# Mutating a minibinder against a PaaI family thioesterase

The target is a PaaI family thioesterase from Alphaproteobacteria.

Target sequence: MSDAFSFVPDPDHSGWMRWELRDPTRFNAFLGPILTRLEGDKALVRMATERRHSNLADSTHGGALLGFMDAALFAAARTFGVLSAGGAVTLDLSAQFIGTSRIGEPIVAEVELLRETGRMLFMRGLVKQDDAILASFSGTVRKSSPRA

Starting binder sequence: GKPTVTVEFDLENNMATVTDADGNTFVTAIFLRPIKGTDDKQARFIYTDKDGNDKTVKTTIPKDAEPIYRTTATVN

Co-folded model of the target and the binder:
């Protein structure tokens, strides 16, 4: 349960951690591998975009972007060292879609940890492709209780 | 009491390798936070041990630490 995701150095991207769901039949595996690294006080969360993420205009589907933003909250929290490998839940995710993406190029969420309490993580971020802002978002994650 | 581990920090890549008393190793990312009144930094991170239990490590990184910095730390 608490080890549902691997979080290990990525062999193909020096300086990046690979955050990957072990069970390939669940939703986060559909997104594909997610890479993270710290840069200053932000976590960079990176995902490749492929045809399965596309809308009819060959941009990233809004649902895929929302799924990525949700995953990025957890990947970033793990990278910040404030979320164990165990379960946690999204309490709130609010997003603005701003720009258009190109399928075939990676997208990166720049995530900030605004506040950590005993049970809550408050975060915000921007999703970018190159210098273009694709979306802005904020989210709240409730941490699971430690296993006793 | 609280067990200790050996930690090797790779400060250029913001990563840590934890070695427990049995020699098992675990790699994770670290987040360095400022400490009021000093240029030293606090390293805080979580790793999952061999039994699947999450362990928190919190320790101080001296401002003059080498890019590869080794220390011992208490596990919570």
């Amino acid at each position: 349960m608490s080890d549902a995701f691997s979080f290990v150095p990525d062999p193909d991207h020096s300086g990046w951690m690979r955050w990957e769901l072990r069970d390939p039949t669940r939703f986060n595996a559909f997104l594909g591998p997610i890479l993270t690294r710290l840069e200053g006080d932000k976590a960079l969360v990176r995902m490749a975009t492929e045809r399965r993420h596309s809308n009819l205009a060959d941009s990233t589907h809004g649902g895929a972007l929302l799924g990525f933003m949700d995953a990025a909250l957890f990947a970033a929290a793990r990278t910040f060292g404030v979320l164990s490998a165990g379960g946690a839940v999204t309490l709130d995710l609010s997003a603005q879609f701003i720009g258009t993406s190109r399928i075939g190029e990676p997208i990166v969420a720049e995530v900030e940890l605004l506040r950590e309490t005993g049970r809550m993580l408050f975060m915000r971020g921007l999703v970018k492709q190159d210098d273009a802002i694709l979306a802005s978002f904020s989210g709240t994650v409730r941490k699971s209780s430690p296993r006793a | 009491g609280k067990p200790t581990v050996t930690v090797e920090f790779d400060l250029e890549n913001n990563m840590a390798t934890v070695t427990d008393a049995d020699g098992n190793t675990f790699v994770t990312a670290i987040f360095l936070r400022p400490i009021k009144g000093t240029d030293d930094k606090q390293a805080r991170f979580i790793y999952t041990d061999k039994d699947g239990n999450d362990k928190t490590v919190k320790t101080t990184i001296p401002k003059d630490a080498e890019p590869i910095y080794r220390t011992t730390a208490t596990v919570n």

Every structure and outcome here is a computational prediction, and none has been checked by experiment.

## Trial 1: phenylalanine 45 to arginine

Mutating the binder's phenylalanine 45 to arginine makes the modelled interface deteriorate. The change puts a charged side chain in place of an aromatic ring in the fifth strand. Neither version docks convincingly, so contacts cannot explain the decline. The starting design remains the incumbent, the best design so far.

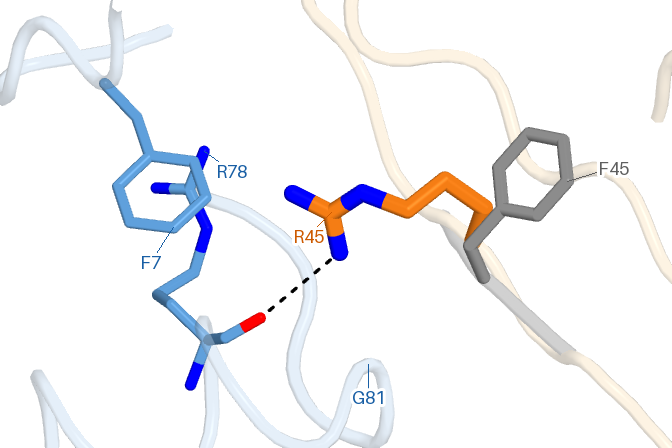
Phenylalanine 45 to arginine, with the old side chain in gray, the new one in orange, and target residues Phe7, Arg78 and Gly81 in blue. Dashes in these pictures mark polar contacts in a single prediction; some don't hold up in repeat predictions, and the text doesn't count them.

## Trial 2: phenylalanine 31 to aspartate, isoleucine 46 to lysine

With phenylalanine 31 changed to aspartate and isoleucine 46 to lysine, the modelled interface deteriorates. Hydrophobic residues in the fourth and fifth strands both become charged. There is still no reliable binding mode, and neither mutation can be blamed individually. Both are dropped.

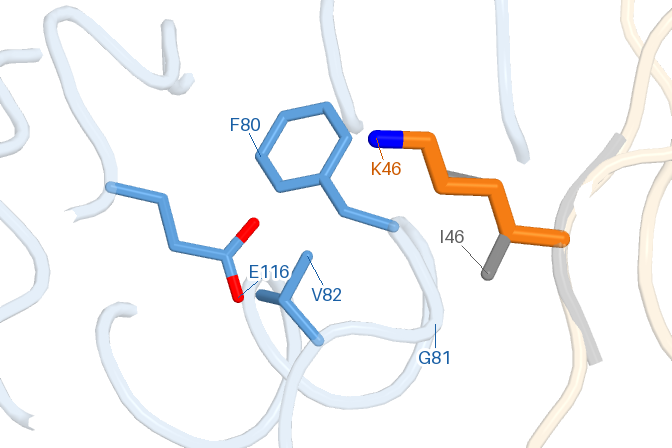
Isoleucine 46 to lysine, with the old binder laid onto the new pose beside target Phe80, Gly81, Val82 and Glu116.

## Trial 3: methionine 15 to leucine

Changing methionine 15 to leucine leaves the modelled interface about level. Leu15, in the second strand, rests against the target's Met17, whereas the incumbent has no dependable placement. The hydrophobic pairing is reasonable but brings no clear gain, so Met15 stays.

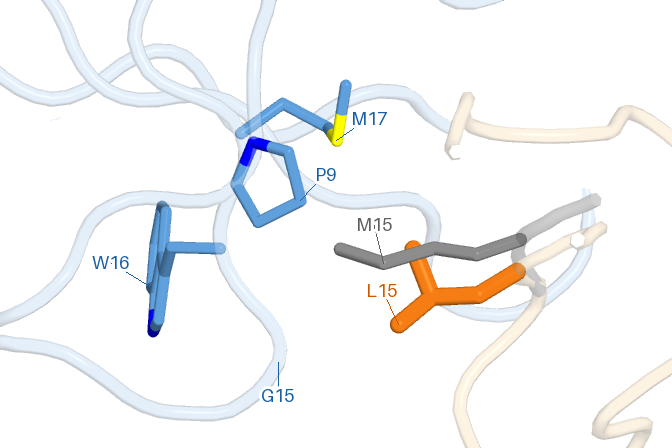
Methionine 15 to leucine, shown with target Pro9, Gly15, Trp16 and Met17.

## Trial 4: methionine 15 to tyrosine, alanine 29 to glycine

When methionine 15 becomes tyrosine and alanine 29 becomes glycine, the modelled interface is essentially unchanged. The second strand gains an aromatic ring, and the third loses a methyl group and becomes more flexible. Docking remains uncertain, and the incumbent stands.

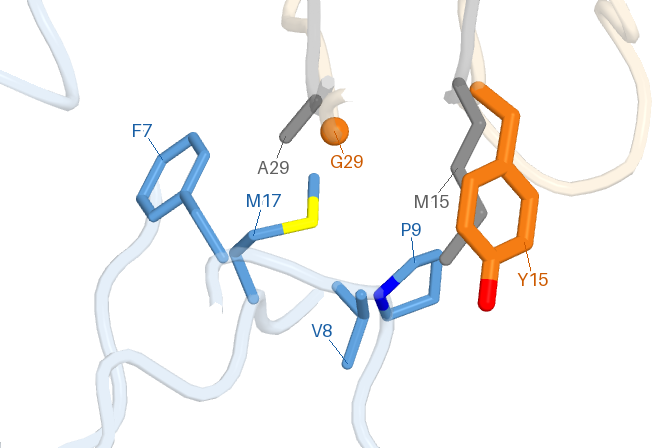
Methionine 15 to tyrosine and alanine 29 to glycine, with the old binder overlaid on the new pose near target Phe7, Val8, Pro9 and Met17.

## Trial 5: arginine 44 to histidine

Arginine 44 to histidine makes no real difference to the modelled interface. A long, positive side chain in the fifth strand gives way to a shorter, mostly neutral one. With neither design settled on the target, this says little about what the position needs. Arg44 is retained.

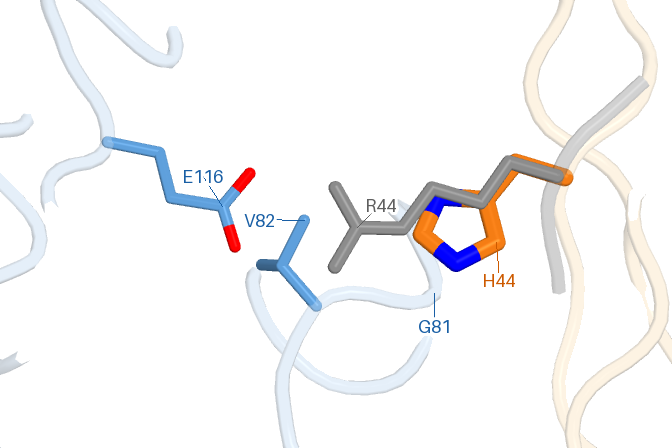
Arginine 44 to histidine, shown with target Gly81, Val82 and Glu116.

## Trial 6: alanine 29 to proline

On mutating alanine 29 to proline, the modelled interface improves greatly. The previously unsettled binder now has a defined pose, with Pro29 nestled against the target's Phe7, Met17 and Leu38, all in strands, and Thr79 in a helix.

Proline's compact, nonpolar ring suits this largely hydrophobic patch. It also restricts the backbone, which may hold the third strand in a shape that fits. This is a single mutation, so the credit is its own, and the variant becomes the incumbent.

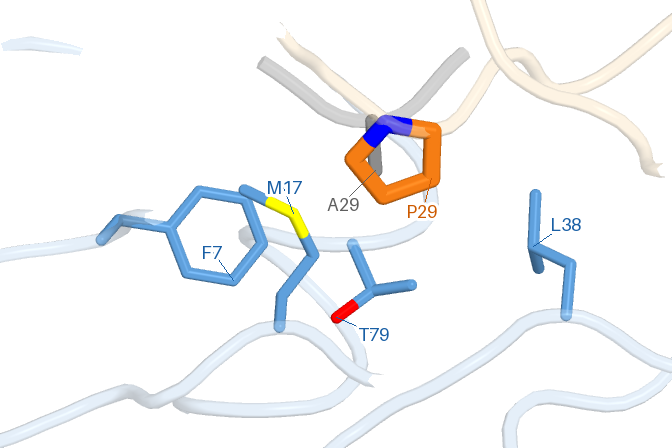
Alanine 29 to proline, shown with target Phe7, Met17, Leu38 and Thr79.

## Trial 7: phenylalanine 31 to histidine

The modelled interface deteriorates when phenylalanine 31 becomes histidine. Phe31 lies against the target's Leu38, Asp41 and Phe80, while the smaller, more polar His31 keeps only Phe80.

Elsewhere, the binder's Asn14 leaves Leu38, and its Asp54 trades a hydrogen bond to the backbone of target Ala85 for one to Ser2. Thinner packing around Leu38 may account for the decline in this sequence. The mutation is not kept.

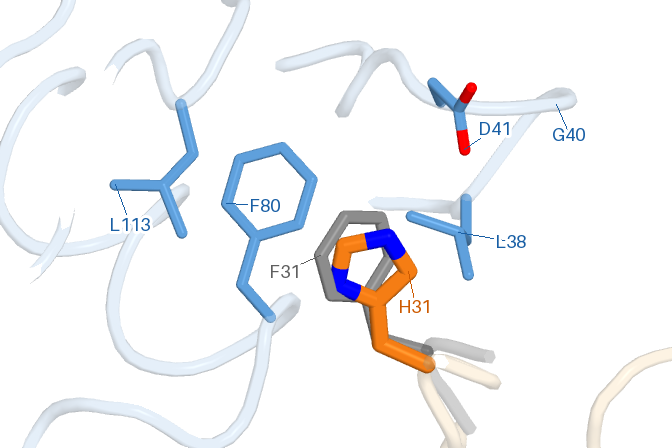
Phenylalanine 31 to histidine, shown with target Leu38, Gly40, Asp41, Phe80 and Leu113.

## Trial 8: glutamate 12 to lysine, asparagine 14 to tyrosine, phenylalanine 31 to histidine

Combining glutamate 12 to lysine, asparagine 14 to tyrosine and phenylalanine 31 to histidine leaves the modelled interface roughly where it was. Loop position 12 makes no lasting contact with either charge. His31 again meets only the target's Phe80, but Tyr14 extends across Leu38, Glu39 and Gly40, where Asn14 reaches just Leu38.

The binder also loses Ile46's packing on target Leu83 and Gly52's backbone hydrogen bond to Ser2. The broad tyrosine ring may offset these losses, although its effect is not isolated. The incumbent holds.

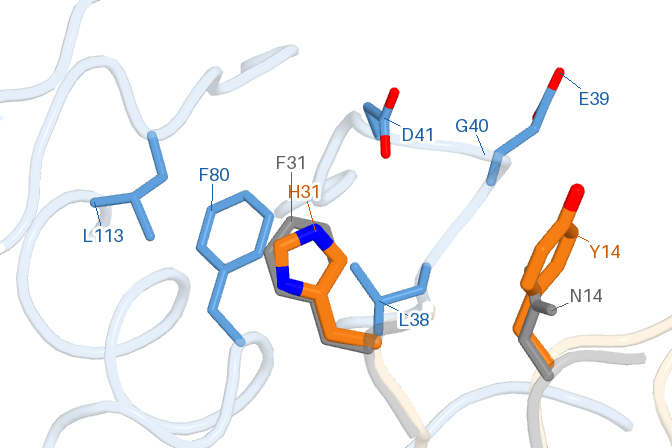
Phenylalanine 31 to histidine and asparagine 14 to tyrosine, shown with target Leu38, Glu39, Gly40, Asp41 and Phe80.

## Trial 9: isoleucine 46 to glutamine

Isoleucine 46 to glutamine causes the modelled interface to deteriorate sharply. Ile46 packs against the target's Arg78 and the loop residues Gly81, Leu83 and Ser84, and its backbone forms a hydrogen bond to Arg78. With Gln46, the binder no longer docks reliably.

A branched hydrocarbon probably covers Leu83 and the nonpolar stem of Arg78 better than a flexible amide can. Ile46 stays.

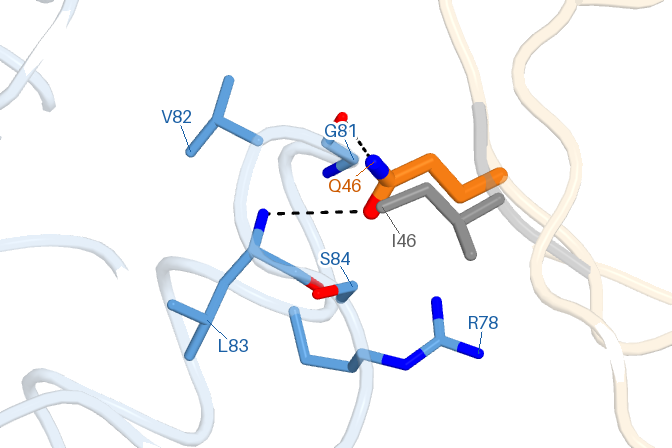
Isoleucine 46 to glutamine, shown with target Arg78, Gly81, Val82, Leu83 and Ser84.

## Trial 10: asparagine 14 to phenylalanine

After asparagine 14 is changed to phenylalanine, the modelled interface holds steady. The ring keeps the contact with target Leu38 and adds Gly40. This position evidently has room for an aromatic residue, but the extra coverage gives no clear advantage, and the mutation is set aside.

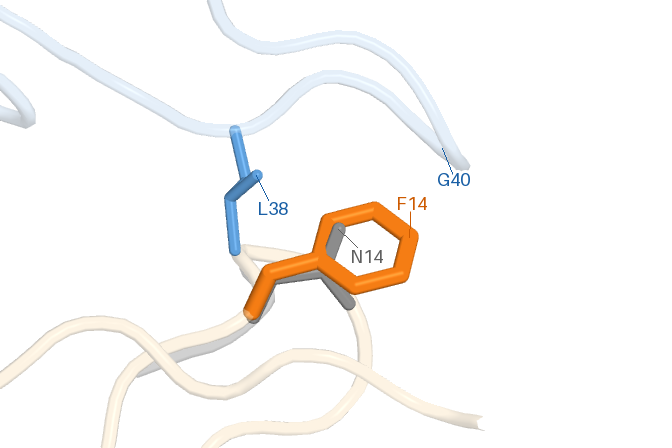
Asparagine 14 to phenylalanine, shown with target Leu38 and Gly40.

## Trial 11: isoleucine 30 to glutamine, phenylalanine 31 to alanine, isoleucine 46 to glutamine

With isoleucine 30 changed to glutamine, phenylalanine 31 to alanine and isoleucine 46 to glutamine, the modelled interface deteriorates. Loop position 30 only grazes the target's Leu38 in either form. Ala31 loses Asp41 and merely brushes Leu38 and Phe80.

This time Gln46 has a defined placement. It keeps the backbone hydrogen bond to Arg78, packs on Gly81 and Leu83, and adds a hydrogen bond to the Leu83 backbone, but it stops packing against Arg78 and Ser84. The new bond apparently cannot repay the packing lost at positions 31 and 46. None of these mutations is kept.

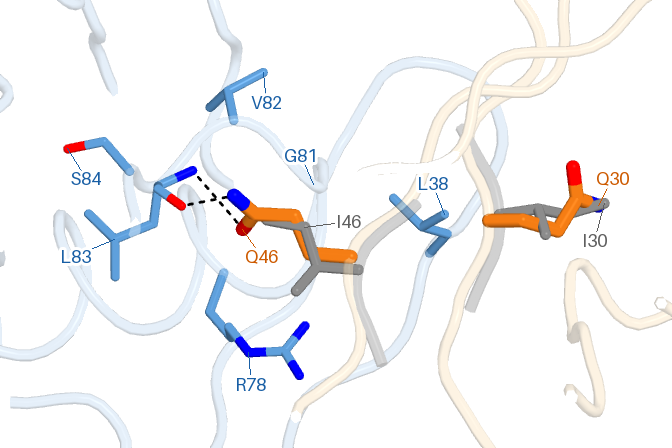
Isoleucine 46 to glutamine and isoleucine 30 to glutamine, shown with target Leu38, Arg78, Gly81, Leu83 and Ser84.

## Trial 12: asparagine 24 to aspartate, isoleucine 30 to serine, phenylalanine 31 to histidine

Mutating asparagine 24 to aspartate, isoleucine 30 to serine and phenylalanine 31 to histidine improves the modelled interface by a wide margin. Position 24, in the third strand, has no stable contact before or after, and Ser30 skims target Leu38 as Ile30 does. His31 gives up Asp41 but here retains both Leu38 and Phe80. The binder's Met15 leaves target Met17, and Ile46 loses its backbone hydrogen bond to Arg78.

These contacts do not explain the gain. Histidine 31 is harmful alone, so its value seems to depend on the surrounding sequence, and no single mutation can take the credit. All three pass into the new incumbent.

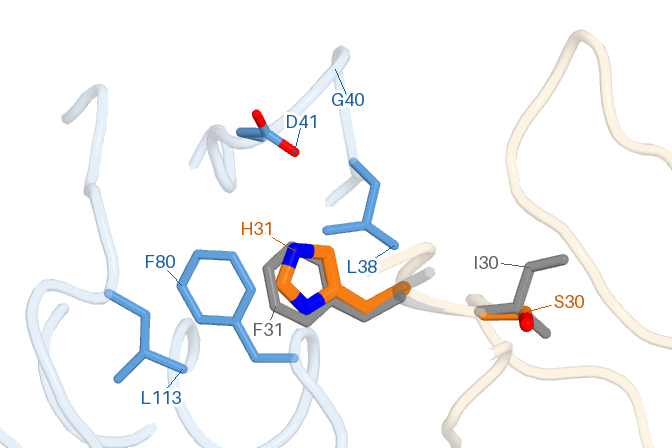
Phenylalanine 31 to histidine and isoleucine 30 to serine, shown with target Leu38, Gly40, Asp41, Phe80 and Leu113.

## Trial 13: proline 29 to alanine, leucine 32 to valine, aspartate 54 to glutamate

The modelled interface deteriorates severely with proline 29 changed to alanine, leucine 32 to valine and aspartate 54 to glutamate. Ala29 still meets the target's Phe7 and Thr79 but no longer reaches Met17 or Leu38. Val32 loses a faint contact with Asp41. In the sixth strand, Glu54 behaves like Asp54, packing on Ser84 and hydrogen bonding to the Ala85 backbone.

The binder also loses Arg33's salt bridge to target Glu116 and Thr48's hydrogen bond to Arg78. In return, Asn14 bonds to the backbone of target Leu38, and Met15 packs on Pro9 and Met17. Given trial 6, removing the proline is the likeliest cause of the decline, though the other mutations may contribute. The variant is discarded.

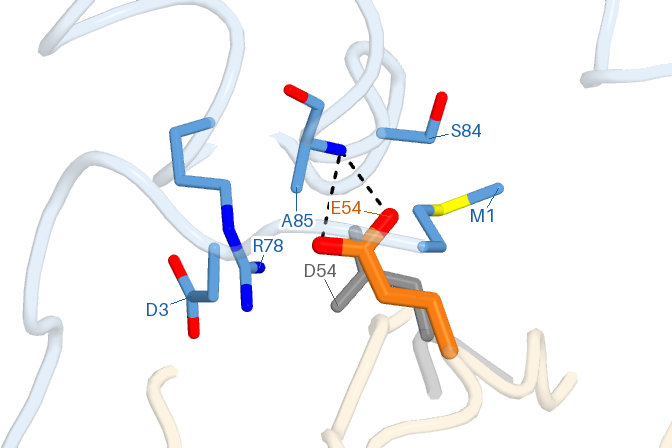
Aspartate 54 to glutamate, shown with target Met1, Asp3, Arg78, Ser84 and Ala85.

## Trial 14: asparagine 14 to glycine, phenylalanine 26 to tyrosine, proline 29 to alanine

When asparagine 14 becomes glycine, phenylalanine 26 tyrosine and proline 29 alanine, the modelled interface deteriorates. Gly14 has no side chain and hardly reaches target Leu38, while position 26 makes no persistent contact with either ring. Ala29 again loses Met17 and Leu38.

The binder's Met15 picks up the target's Gly15, Trp16 and Met17, but this seems a poor substitute for the packing lost at positions 14 and 29. The incumbent is unchanged.

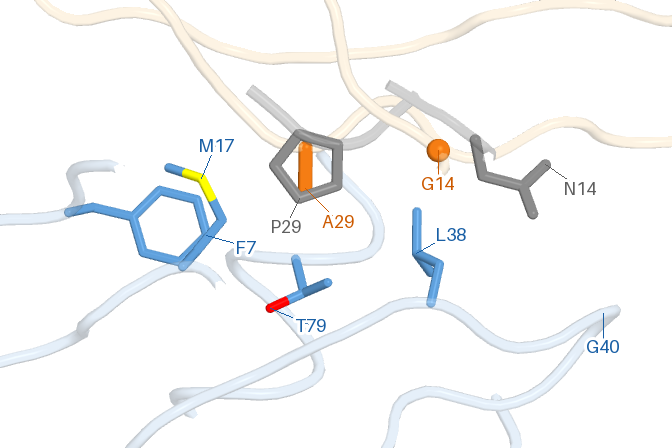
Proline 29 to alanine and asparagine 14 to glycine, shown with target Phe7, Met17, Leu38, Gly40 and Thr79.

## Trial 15: asparagine 14 to tyrosine, glycine 52 to leucine

With asparagine 14 mutated to tyrosine and glycine 52 to leucine, the modelled interface improves. Tyr14 widens the contact from target Leu38 to include Glu39 and Gly40. Leu52, in the sixth strand, gives up glycine's backbone hydrogen bond to Ser2 and lightly touches Met1, Ser2, Asp3 and Arg22. The binder's Ile46 regains its backbone hydrogen bond to Arg78.

Broader coverage and the restored bond may both help. However, aromatic residues at position 14 bring no net gain in trials 8 and 10, so tyrosine cannot be credited alone. Both mutations join the incumbent.

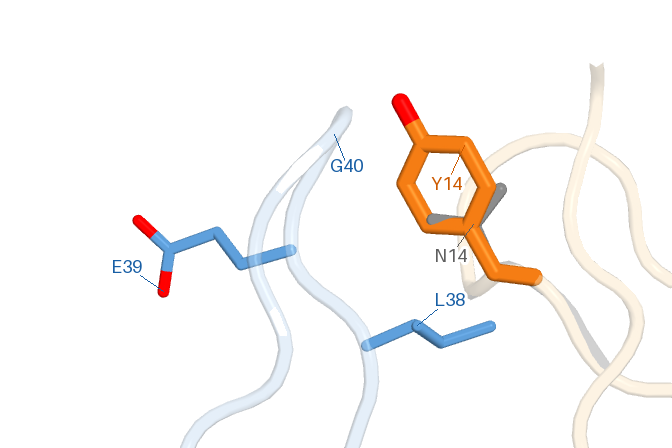
Asparagine 14 to tyrosine, shown with target Leu38, Glu39 and Gly40.

## Trial 16: proline 29 to histidine, arginine 44 to tyrosine, leucine 52 to methionine

Changing proline 29 to histidine, arginine 44 to tyrosine and leucine 52 to methionine makes the modelled interface deteriorate steeply. His29 keeps proline's partners, adds target Thr36 and Arg37, and hydrogen bonds to the side chain and backbone of Thr36. Met52 packs on Ser2 and Asp3 and bonds to Ser2 through its backbone. The binder's Asn13 gains a hydrogen bond to target Arg37, and its Met15 and Val27 both meet Met17.

Against these gains, Tyr44 only packs on target Gly81, forfeiting arginine's hydrogen bond to that residue's backbone and its salt bridge to Glu116. Ile46 also loses its bond to Arg78. The lost charge pair, the lost rigidity of proline, or both could be responsible: added contacts need not make a better design. The incumbent stays.

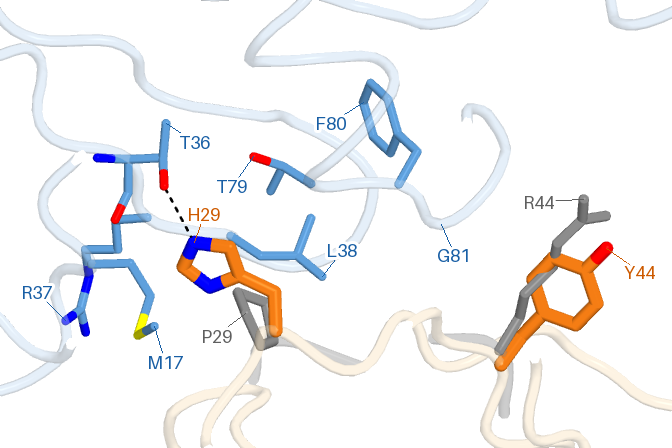
Proline 29 to histidine and arginine 44 to tyrosine, shown with target Met17, Thr36, Arg37, Leu38, Thr79 and Gly81.

## Trial 17: phenylalanine 45 to arginine

Phenylalanine 45 to arginine, now made in the current incumbent, causes the modelled interface to deteriorate drastically. Phe45 has only a glancing contact with target Gly81, yet Arg45 leaves the binder without a credible pose.

Side chains alternate sides along a strand, so with Arg44 and Ile46 facing the target, Phe45 probably supports the binder's own fold. A charge there could disturb that fold, which would also fit trial 1. The mutation is rejected.

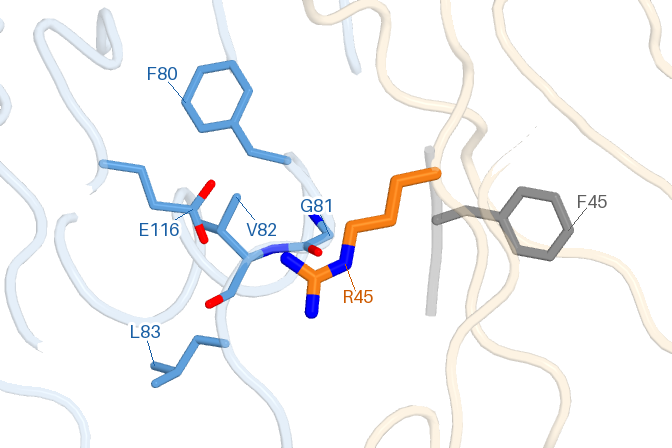
Phenylalanine 45 to arginine, with the variant laid onto the earlier design's pose beside target Phe80, Gly81, Val82, Leu83 and Glu116.

## The resulting design

The best design is the one from trial 15. It carries Tyr14, Asp24, Pro29, Ser30, His31 and Leu52, and its modelled interface is confidently placed and greatly improved over the start.

Final binder sequence: GKPTVTVEFDLENYMATVTDADGDTFVTPSHLRPIKGTDDKQARFIYTDKDLNDKTVKTTIPKDAEPIYRTTATVN

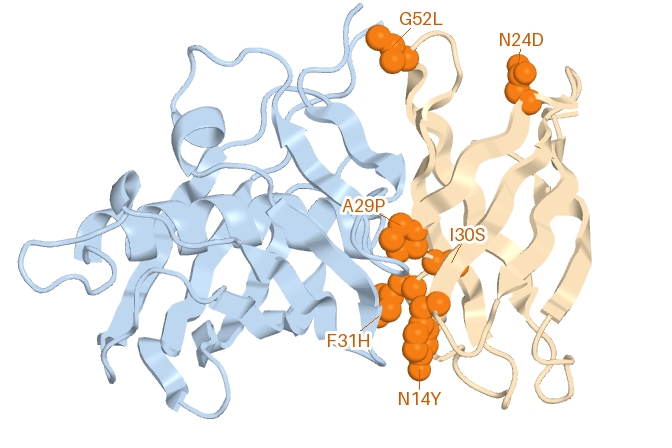
The whole final complex, with the target in pale blue, the binder in pale orange, and side chains that differ from the start as orange spheres.

## What this target wants from a binder

The predictions favor a compact, rigid, nonpolar residue against the target's Phe7, Met17, Leu38 and Thr79. Pro29 fills that role, and every variant that replaces it fares worse. Nearby, the binder's Val27 covers target Pro9, Tyr14 spreads over Leu38 to Gly40, and His31 rests on Phe80. Rings suit positions 14 and 31, although histidine is favored only in combination with other changes.

Around the target's Arg78 and the loop that follows, the predictions favor hydrophobic Ile46 supported by polar partners. Thr48 hydrogen bonds to Arg78, and Asp54 packs on Ser84 and bonds to the Ala85 backbone. The positive Arg33 and Arg44 pair with target Glu116, and Arg44 also bonds to the Gly81 backbone.

The modelled results argue against polar replacements for Ile46, arginine in place of Phe45, and giving up Pro29. They also suggest, less directly, keeping Arg44 and avoiding very small residues at positions 14 and 31.